Student: The target is a bacterial HTH marR-type domain-containing protein, with this sequence: MHKGKRTPVGEAMTELILDLFRLNNRLLIAGDRLVSELGLTSARWQILGAIVDAERPEPVAWLARNLGANRQNVQRIVNDLKDEGLVTFQVNPHHRRAQLVVLTDKGQQTFEAAMSLQAPWINTLSQGLVVRDIETTHRVLTTLRRKLESSDEV

The starting minibinder is: MNESLFKTESDRKFAREFKALVDKAGDVYQEGAAELDSSGDAAAKAGYKAALVTSQELYEKAWLLMKNHN

Predicted structure:
Amino acid sequence: MHKGKRTPVGEAMTELILDLFRLNNRLLIAGDRLVSELGLTSARWQILGAIVDAERPEPVAWLARNLGANRQNVQRIVNDLKDEGLVTFQVNPHHRRAQLVVLTDKGQQTFEAAMSLQAPWINTLSQGLVVRDIETTHRVLTTLRRKLESSDEV
Amino acid sequence: MNESLFKTESDRKFAREFKALVDKAGDVYQEGAAELDSSGDAAAKAGYKAALVTSQELYEKAWLLMKNHN
Repeated sequence: MHKGKRTPVGEAMTELILDLFRLNNRLLIAGDRLVSELGLTSARWQILGAIVDAERPEPVAWLARNLGANRQNVQRIVNDLKDEGLVTFQVNPHHRRAQLVVLTDKGQQTFEAAMSLQAPWINTLSQGLVVRDIETTHRVLTTLRRKLESSDEV
Repeated sequence: MNESLFKTESDRKFAREFKALVDKAGDVYQEGAAELDSSGDAAAKAGYKAALVTSQELYEKAWLLMKNHN
């Protein structure tokens, strides 16, 4: 009767994936509201963050891979950020036409303002949670992402 | 014989369809976000809200596909 059913871990993971999709949607909406007065969306904010987190200036292709995002969409947003004075391109003399994306002073100030808004918000959201539970959840999500990346072939 | 009996064409078809839905959901969101950044007018704001809804619907469709796959 129960042959071919998911294991207990498989059932739990199935439920986790639905909540992961729903949580992502809620985080995008919350981020949009949090930073809207800075002229940002969650998508713009994520790109600024990827630039800041890079150990060195990187091209759009790198940012897209880092974010798990479509390269063409990332290029459009980066171009818009450049037009608004938040980022600029640097020439990479060693890499043909792969221009490097860096924050301007205005971009840096805008990102810092976003993080100043984020800090009290995330502190409130996380009240009542236990750090060890968050660390465990992070490990599980990283493990799942890695498994999906290693099996990605067609 | 062949020990890959547990990787059927049905599983490969599911994997392709699931990935397509998830990729499209991300693309819809990101395209809407990029369009809003370029214009900021009422039409762009409405389009962005619709993109968020469509993106979430695609994610939940992918989840249903996964839940119903053997």

Tutor: All structures and binding outcomes here come from a prediction model, not from measurement.

Student: What does the first step, Q56E in the binder's second helix, do?

Tutor: Predicted binding is much weaker. Q56 rests against target N25, and with glutamate the model finds no reliable complex. The shapes are similar, so the new charge or lost hydrogen-bond donor may be responsible.

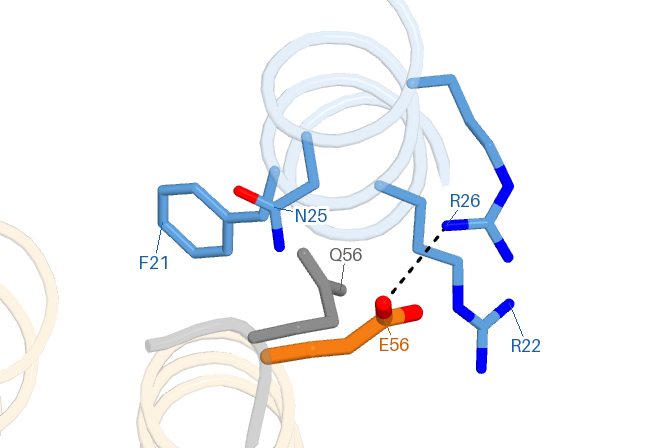
Q56E beside target N25 and R22, with the old side chain gray, the new one orange and target residues blue. Only one of the repeated predictions is pictured each time, with dashes for its possible hydrogen bonds; the text counts only contacts that most of the models share.

Student: And D27G, in the first helix?

Tutor: It underperforms badly in silico. D27 lies against target N70, whereas the variant has no dependable placement. Glycine removes that side chain and may also loosen the helix.

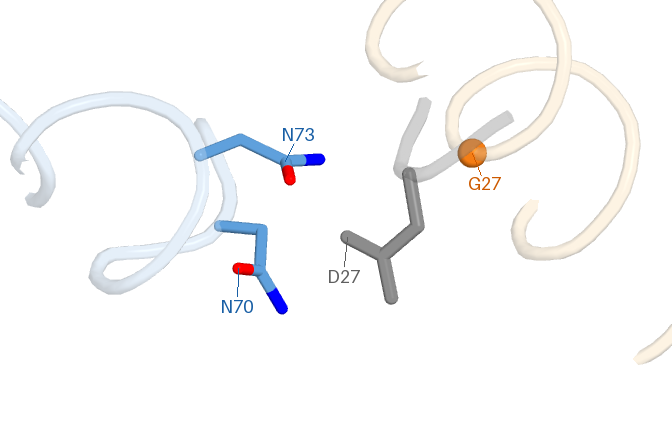
D27G with target N70 and N73.

Student: What about K19R + A33G?

Tutor: Predicted affinity is far lower. In the first helix, K19 has no consistent target contact and A33 only grazes target A43. The variant's binding mode is uncertain, and neither mutation can be singled out.

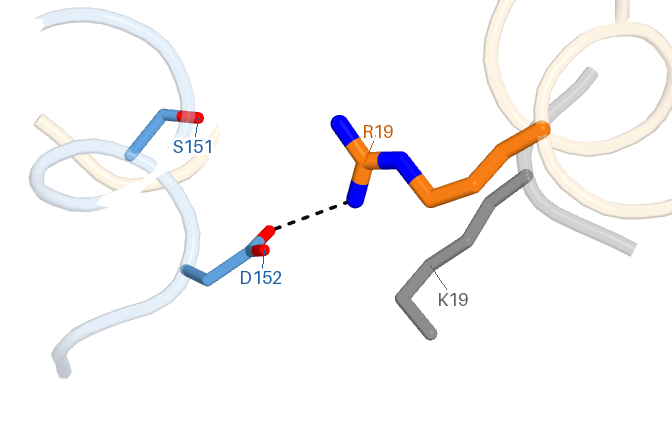
K19R with target S151 and D152.

Student: How does K19G + D37Y fare?

Tutor: The pair is predicted to be strongly deleterious, leaving no convincing complex. Tyrosine gives up D37's salt bridge to target R44 and adds bulk, while glycine could destabilize the helix. Either might matter.

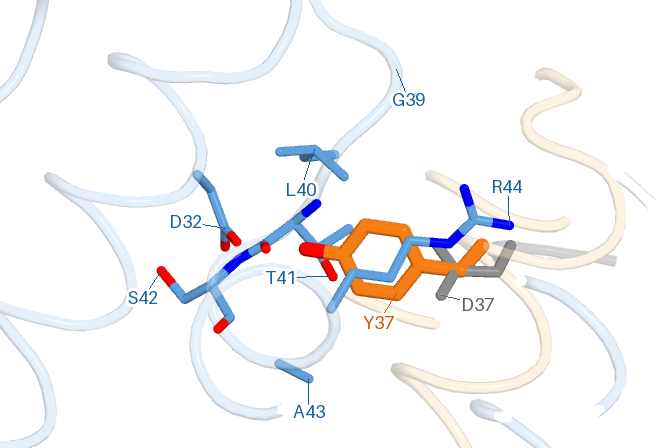
D37Y laid onto the earlier design's pose, near target T41, A43 and R44.

Student: And E35Y + S38R?

Tutor: Predicted binding is much weaker, with no trustworthy pose. E35 forms a salt bridge with target R76, which tyrosine cannot replace. S38 just brushes target D80; arginine might pair with that acid, but it is also long and shares R76's charge. Their effects cannot be separated.

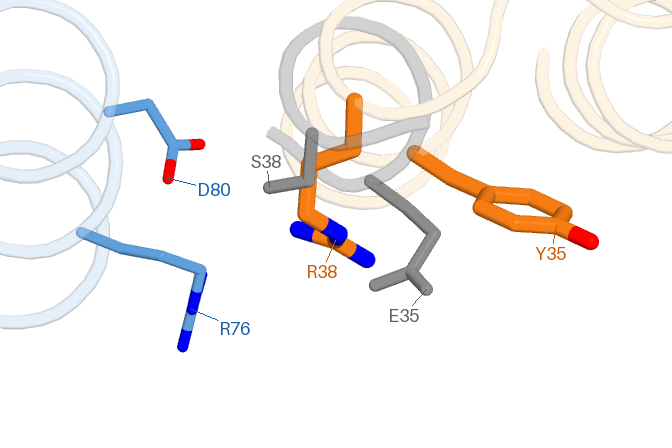
E35Y + S38R with target R76 and D80.

Student: What happens with D37S?

Tutor: It outperforms the starting design in silico and becomes the reference. D37 pairs with target R44 but sits close to the negative charge of target D80. Serine hydrogen-bonds to both, and binder S38 gains a backbone hydrogen bond to D80. A small, neutral hydroxyl seems to suit these opposite charges well enough to outweigh the lost salt bridge.

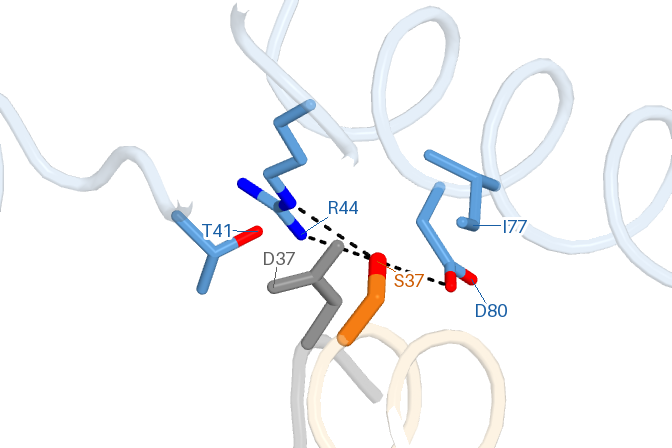
D37S with target R44 and D80.

Student: With S37 in place, what does L36I + K67L do?

Tutor: Predicted affinity falls far below the reference, and the placement becomes unreliable. L36 scarcely reaches target T41. K67, late in the second helix, touches target T14, forms a salt bridge with E15 and hydrogen-bonds through its backbone to R6, despite their like charges. Losing that salt bridge may hurt, but so might isoleucine's branching.

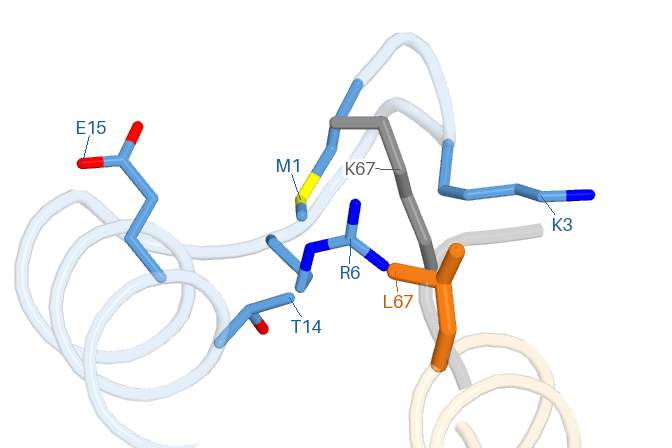
K67L with target R6, T14 and E15.

Student: What about Q30W + Y59L?

Tutor: Predicted binding is much stronger, making this the new reference. Q30 touches target A69 and N73 and hydrogen-bonds to the N70 backbone. Tryptophan loses that bond but nestles among target A43, Q46, I47, L67, A69, N73 and I77, a largely hydrophobic pocket. In the second helix, leucine keeps Y59's contact with target F21. Filling the pocket is the likelier explanation, though the mutations arrive together.

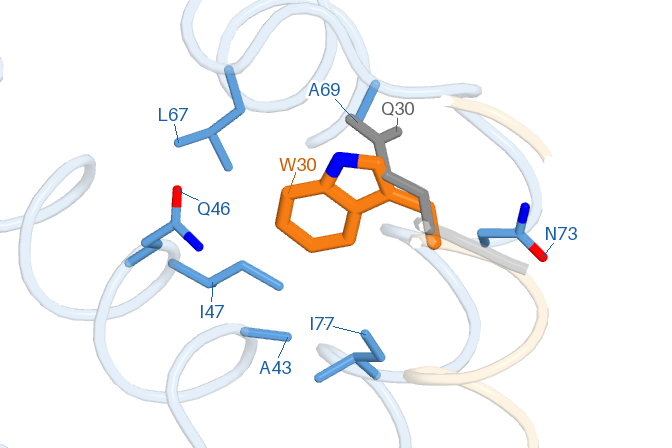
Q30W among target A43, Q46, I47, L67, A69, N73 and I77.

Student: And A34I, a helical turn beyond W30?

Tutor: It is predicted to be strongly deleterious. Isoleucine touches target N73, R76 and I77, just as alanine does. However, W30 loses target A43 and I47, and binder Y29 loses its hydrogen bond to the A43 backbone. The extra bulk probably shifts the helix, and new contacts from binder L36 and L52 do not compensate.

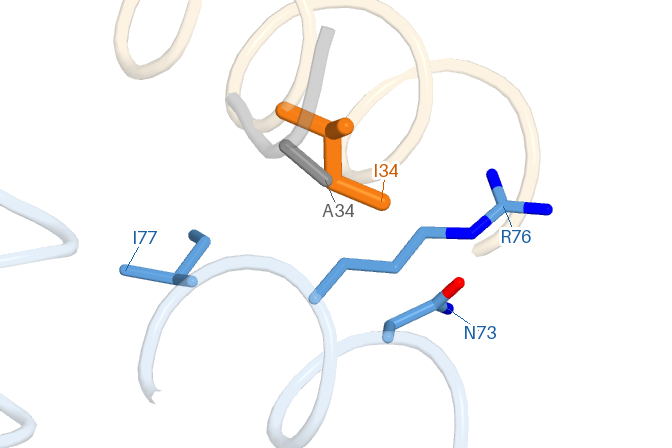
A34I with target N73, R76 and I77.

Student: How does Y29W compare?

Tutor: It is predicted to be neutral, so Y29 stays. Tryptophan keeps the contact with target L28 and trades the hydrogen bond to A43 for packing against S42 and A43. These changes appear to balance.

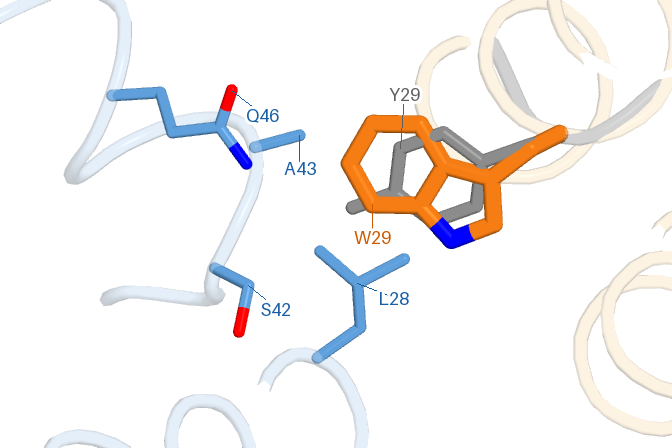
Y29W with target L28, S42 and A43.

Student: What does A33I do?

Tutor: It underperforms the reference by a wide margin in silico. A33 lightly touches target A43 and I77, and with isoleucine no credible complex emerges. The gap may be too narrow for it.

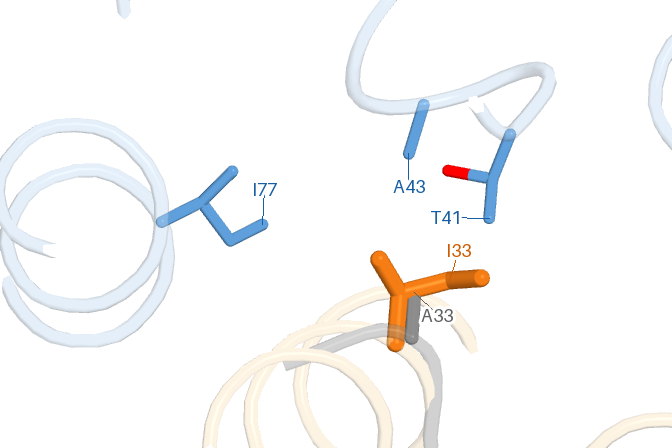
A33I with target T41, A43 and I77.

Student: And D11H, early in the first helix?

Tutor: Predicted affinity is essentially unchanged, and D11 stays. Neither side chain makes lasting contact with the target, which probably explains the indifference.

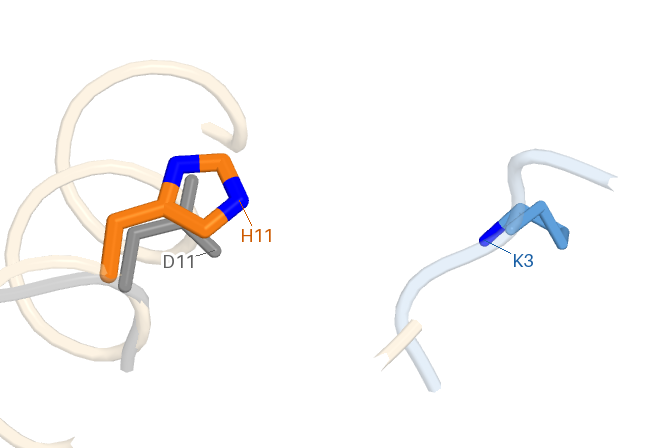
D11H with target K3.

Student: What about A33V?

Tutor: Predicted binding is weaker. Valine presses more firmly than alanine on target A43 and I77, but Y29's hydrogen bond to A43 and S37's backbone bond to R44 disappear. As with isoleucine, a larger, branched side chain seems to hinder a close fit.

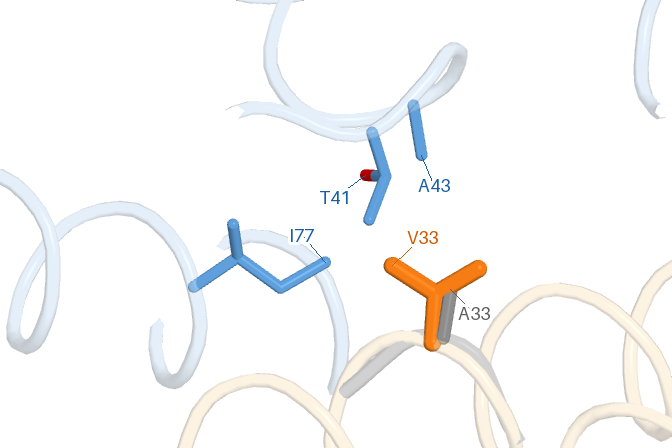
A33V with target T41, A43 and I77.

Student: How does E35R fare?

Tutor: It performs about level with the reference in silico and is not kept. The salt bridge with target R76 gives way to neighboring positive charges, and binder K67 loses contact with target T14. The contacts don't explain this tolerance, but the bridge seems dispensable here.

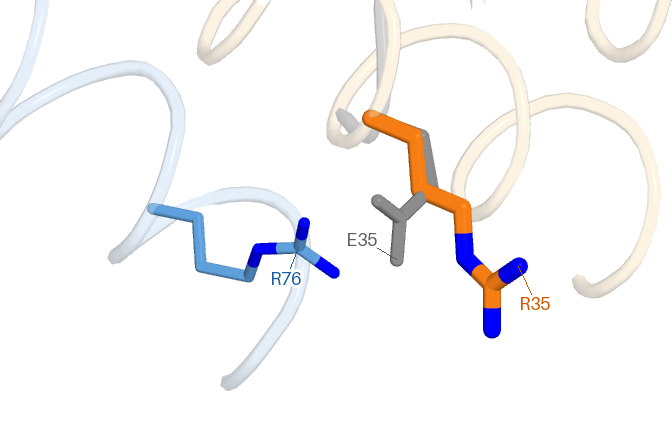
E35R with target R76.

Student: And W30A + L59Y?

Tutor: Predicted affinity is far lower, with no reliable pose. Alanine cannot fill the pocket around target I47 and I77. Tyrosine at 59 already rests on target F21 in earlier designs that do dock, so suspicion falls mainly on losing W30.

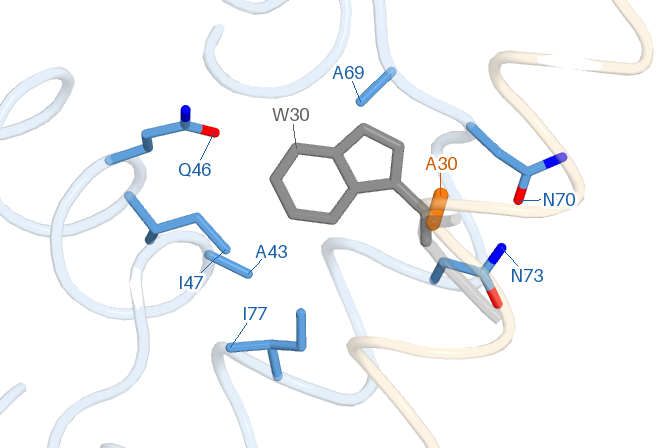
W30A with target A43, Q46, I47, N73 and I77.

Student: What does L59F do alone?

Tutor: Predicted binding barely changes, and L59 remains. Both side chains lie against target F21, suggesting that hydrophobic contact there does not require an aromatic ring.

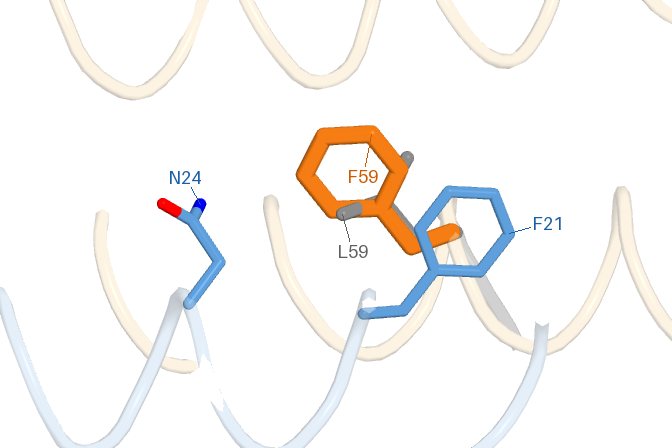
L59F with target F21 and N24.

Student: What about Y29S + E35D?

Tutor: The pair is predicted to be deleterious. Aspartate preserves the salt bridge to target R76, while serine loses Y29's packing on target L28 and its bond to A43. Since position 35 tolerates even arginine, losing the ring is the likelier cause, though it is not isolated.

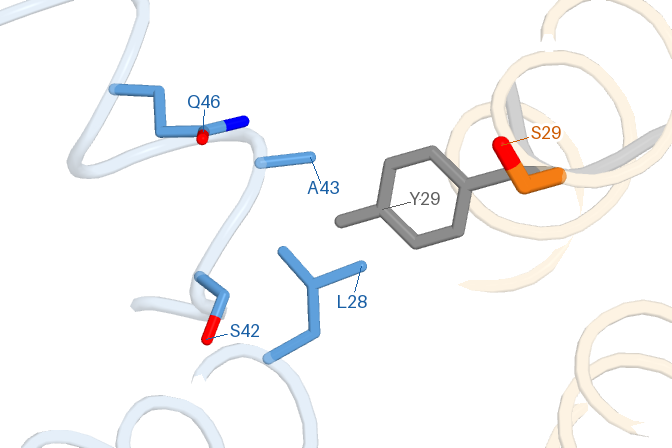
Y29S with target L28, S42 and A43.

Student: And W63Y, in the second helix?

Tutor: It is predicted to be neutral, so W63 stays. Tryptophan covers target T14, I17, L18 and F21 and hydrogen-bonds to the T14 backbone. Tyrosine loses I17 and that bond but keeps the other packing and bonds to target E15, apparently an even exchange.

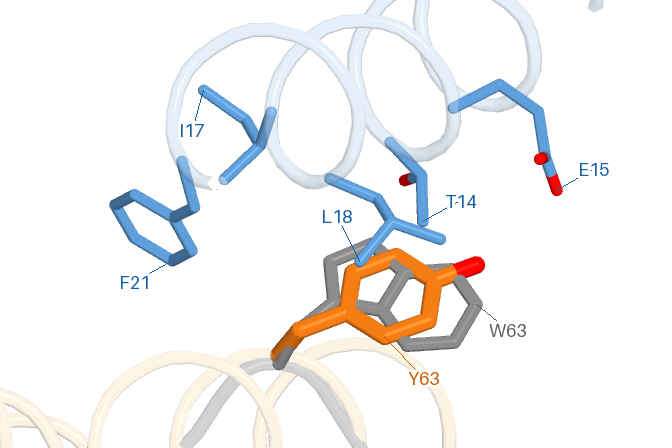
W63Y with target T14, E15, I17, L18 and F21.

Student: Which design is best overall?

Tutor: The one carrying Q30W + D37S + Y59L, with a confidently modelled interface and much stronger predicted binding than the start: MNESLFKTESDRKFAREFKALVDKAGDVYWEGAAELSSSGDAAAKAGYKAALVTSQELLEKAWLLMKNHN

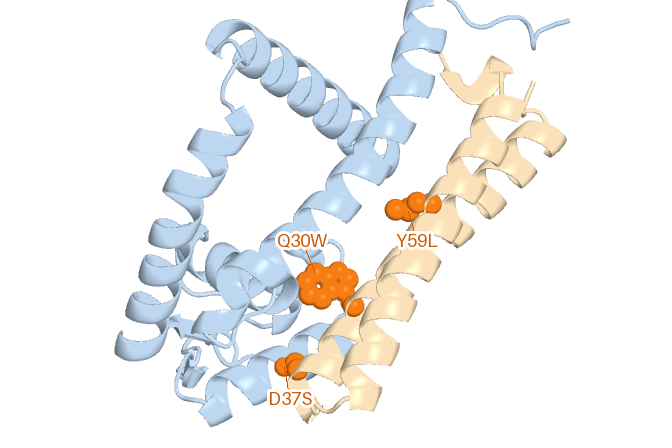
The final complex, with the target pale blue, the binder pale orange and side chains that differ from the start as orange spheres.

Student: So what does this target want from a binder?

Tutor: On the first helix, the predictions favor tryptophan at 30 in the pocket around target I47, L67 and I77, an aromatic at 29 against target L28, and alanines at 33 and 34. Serine at 37 suits target R44 and D80, with binder S38 also bonding to D80. The charge at 35 seems to matter little.

On the second helix, they favor neutral glutamine at 56 against target N25, leucine or phenylalanine at 59 on F21, and tryptophan or tyrosine at 63 over T14, L18 and F21. Binder Y48 meets target D32, E60 pairs with R22, M66 touches I17 and K67 pairs with E15, though none of these binder residues is tested alone.

The predictions argue against bulky, branched residues at 33 or 34, glycine at 27 and glutamate at 56, and probably against shrinking the rings at 29 and 30.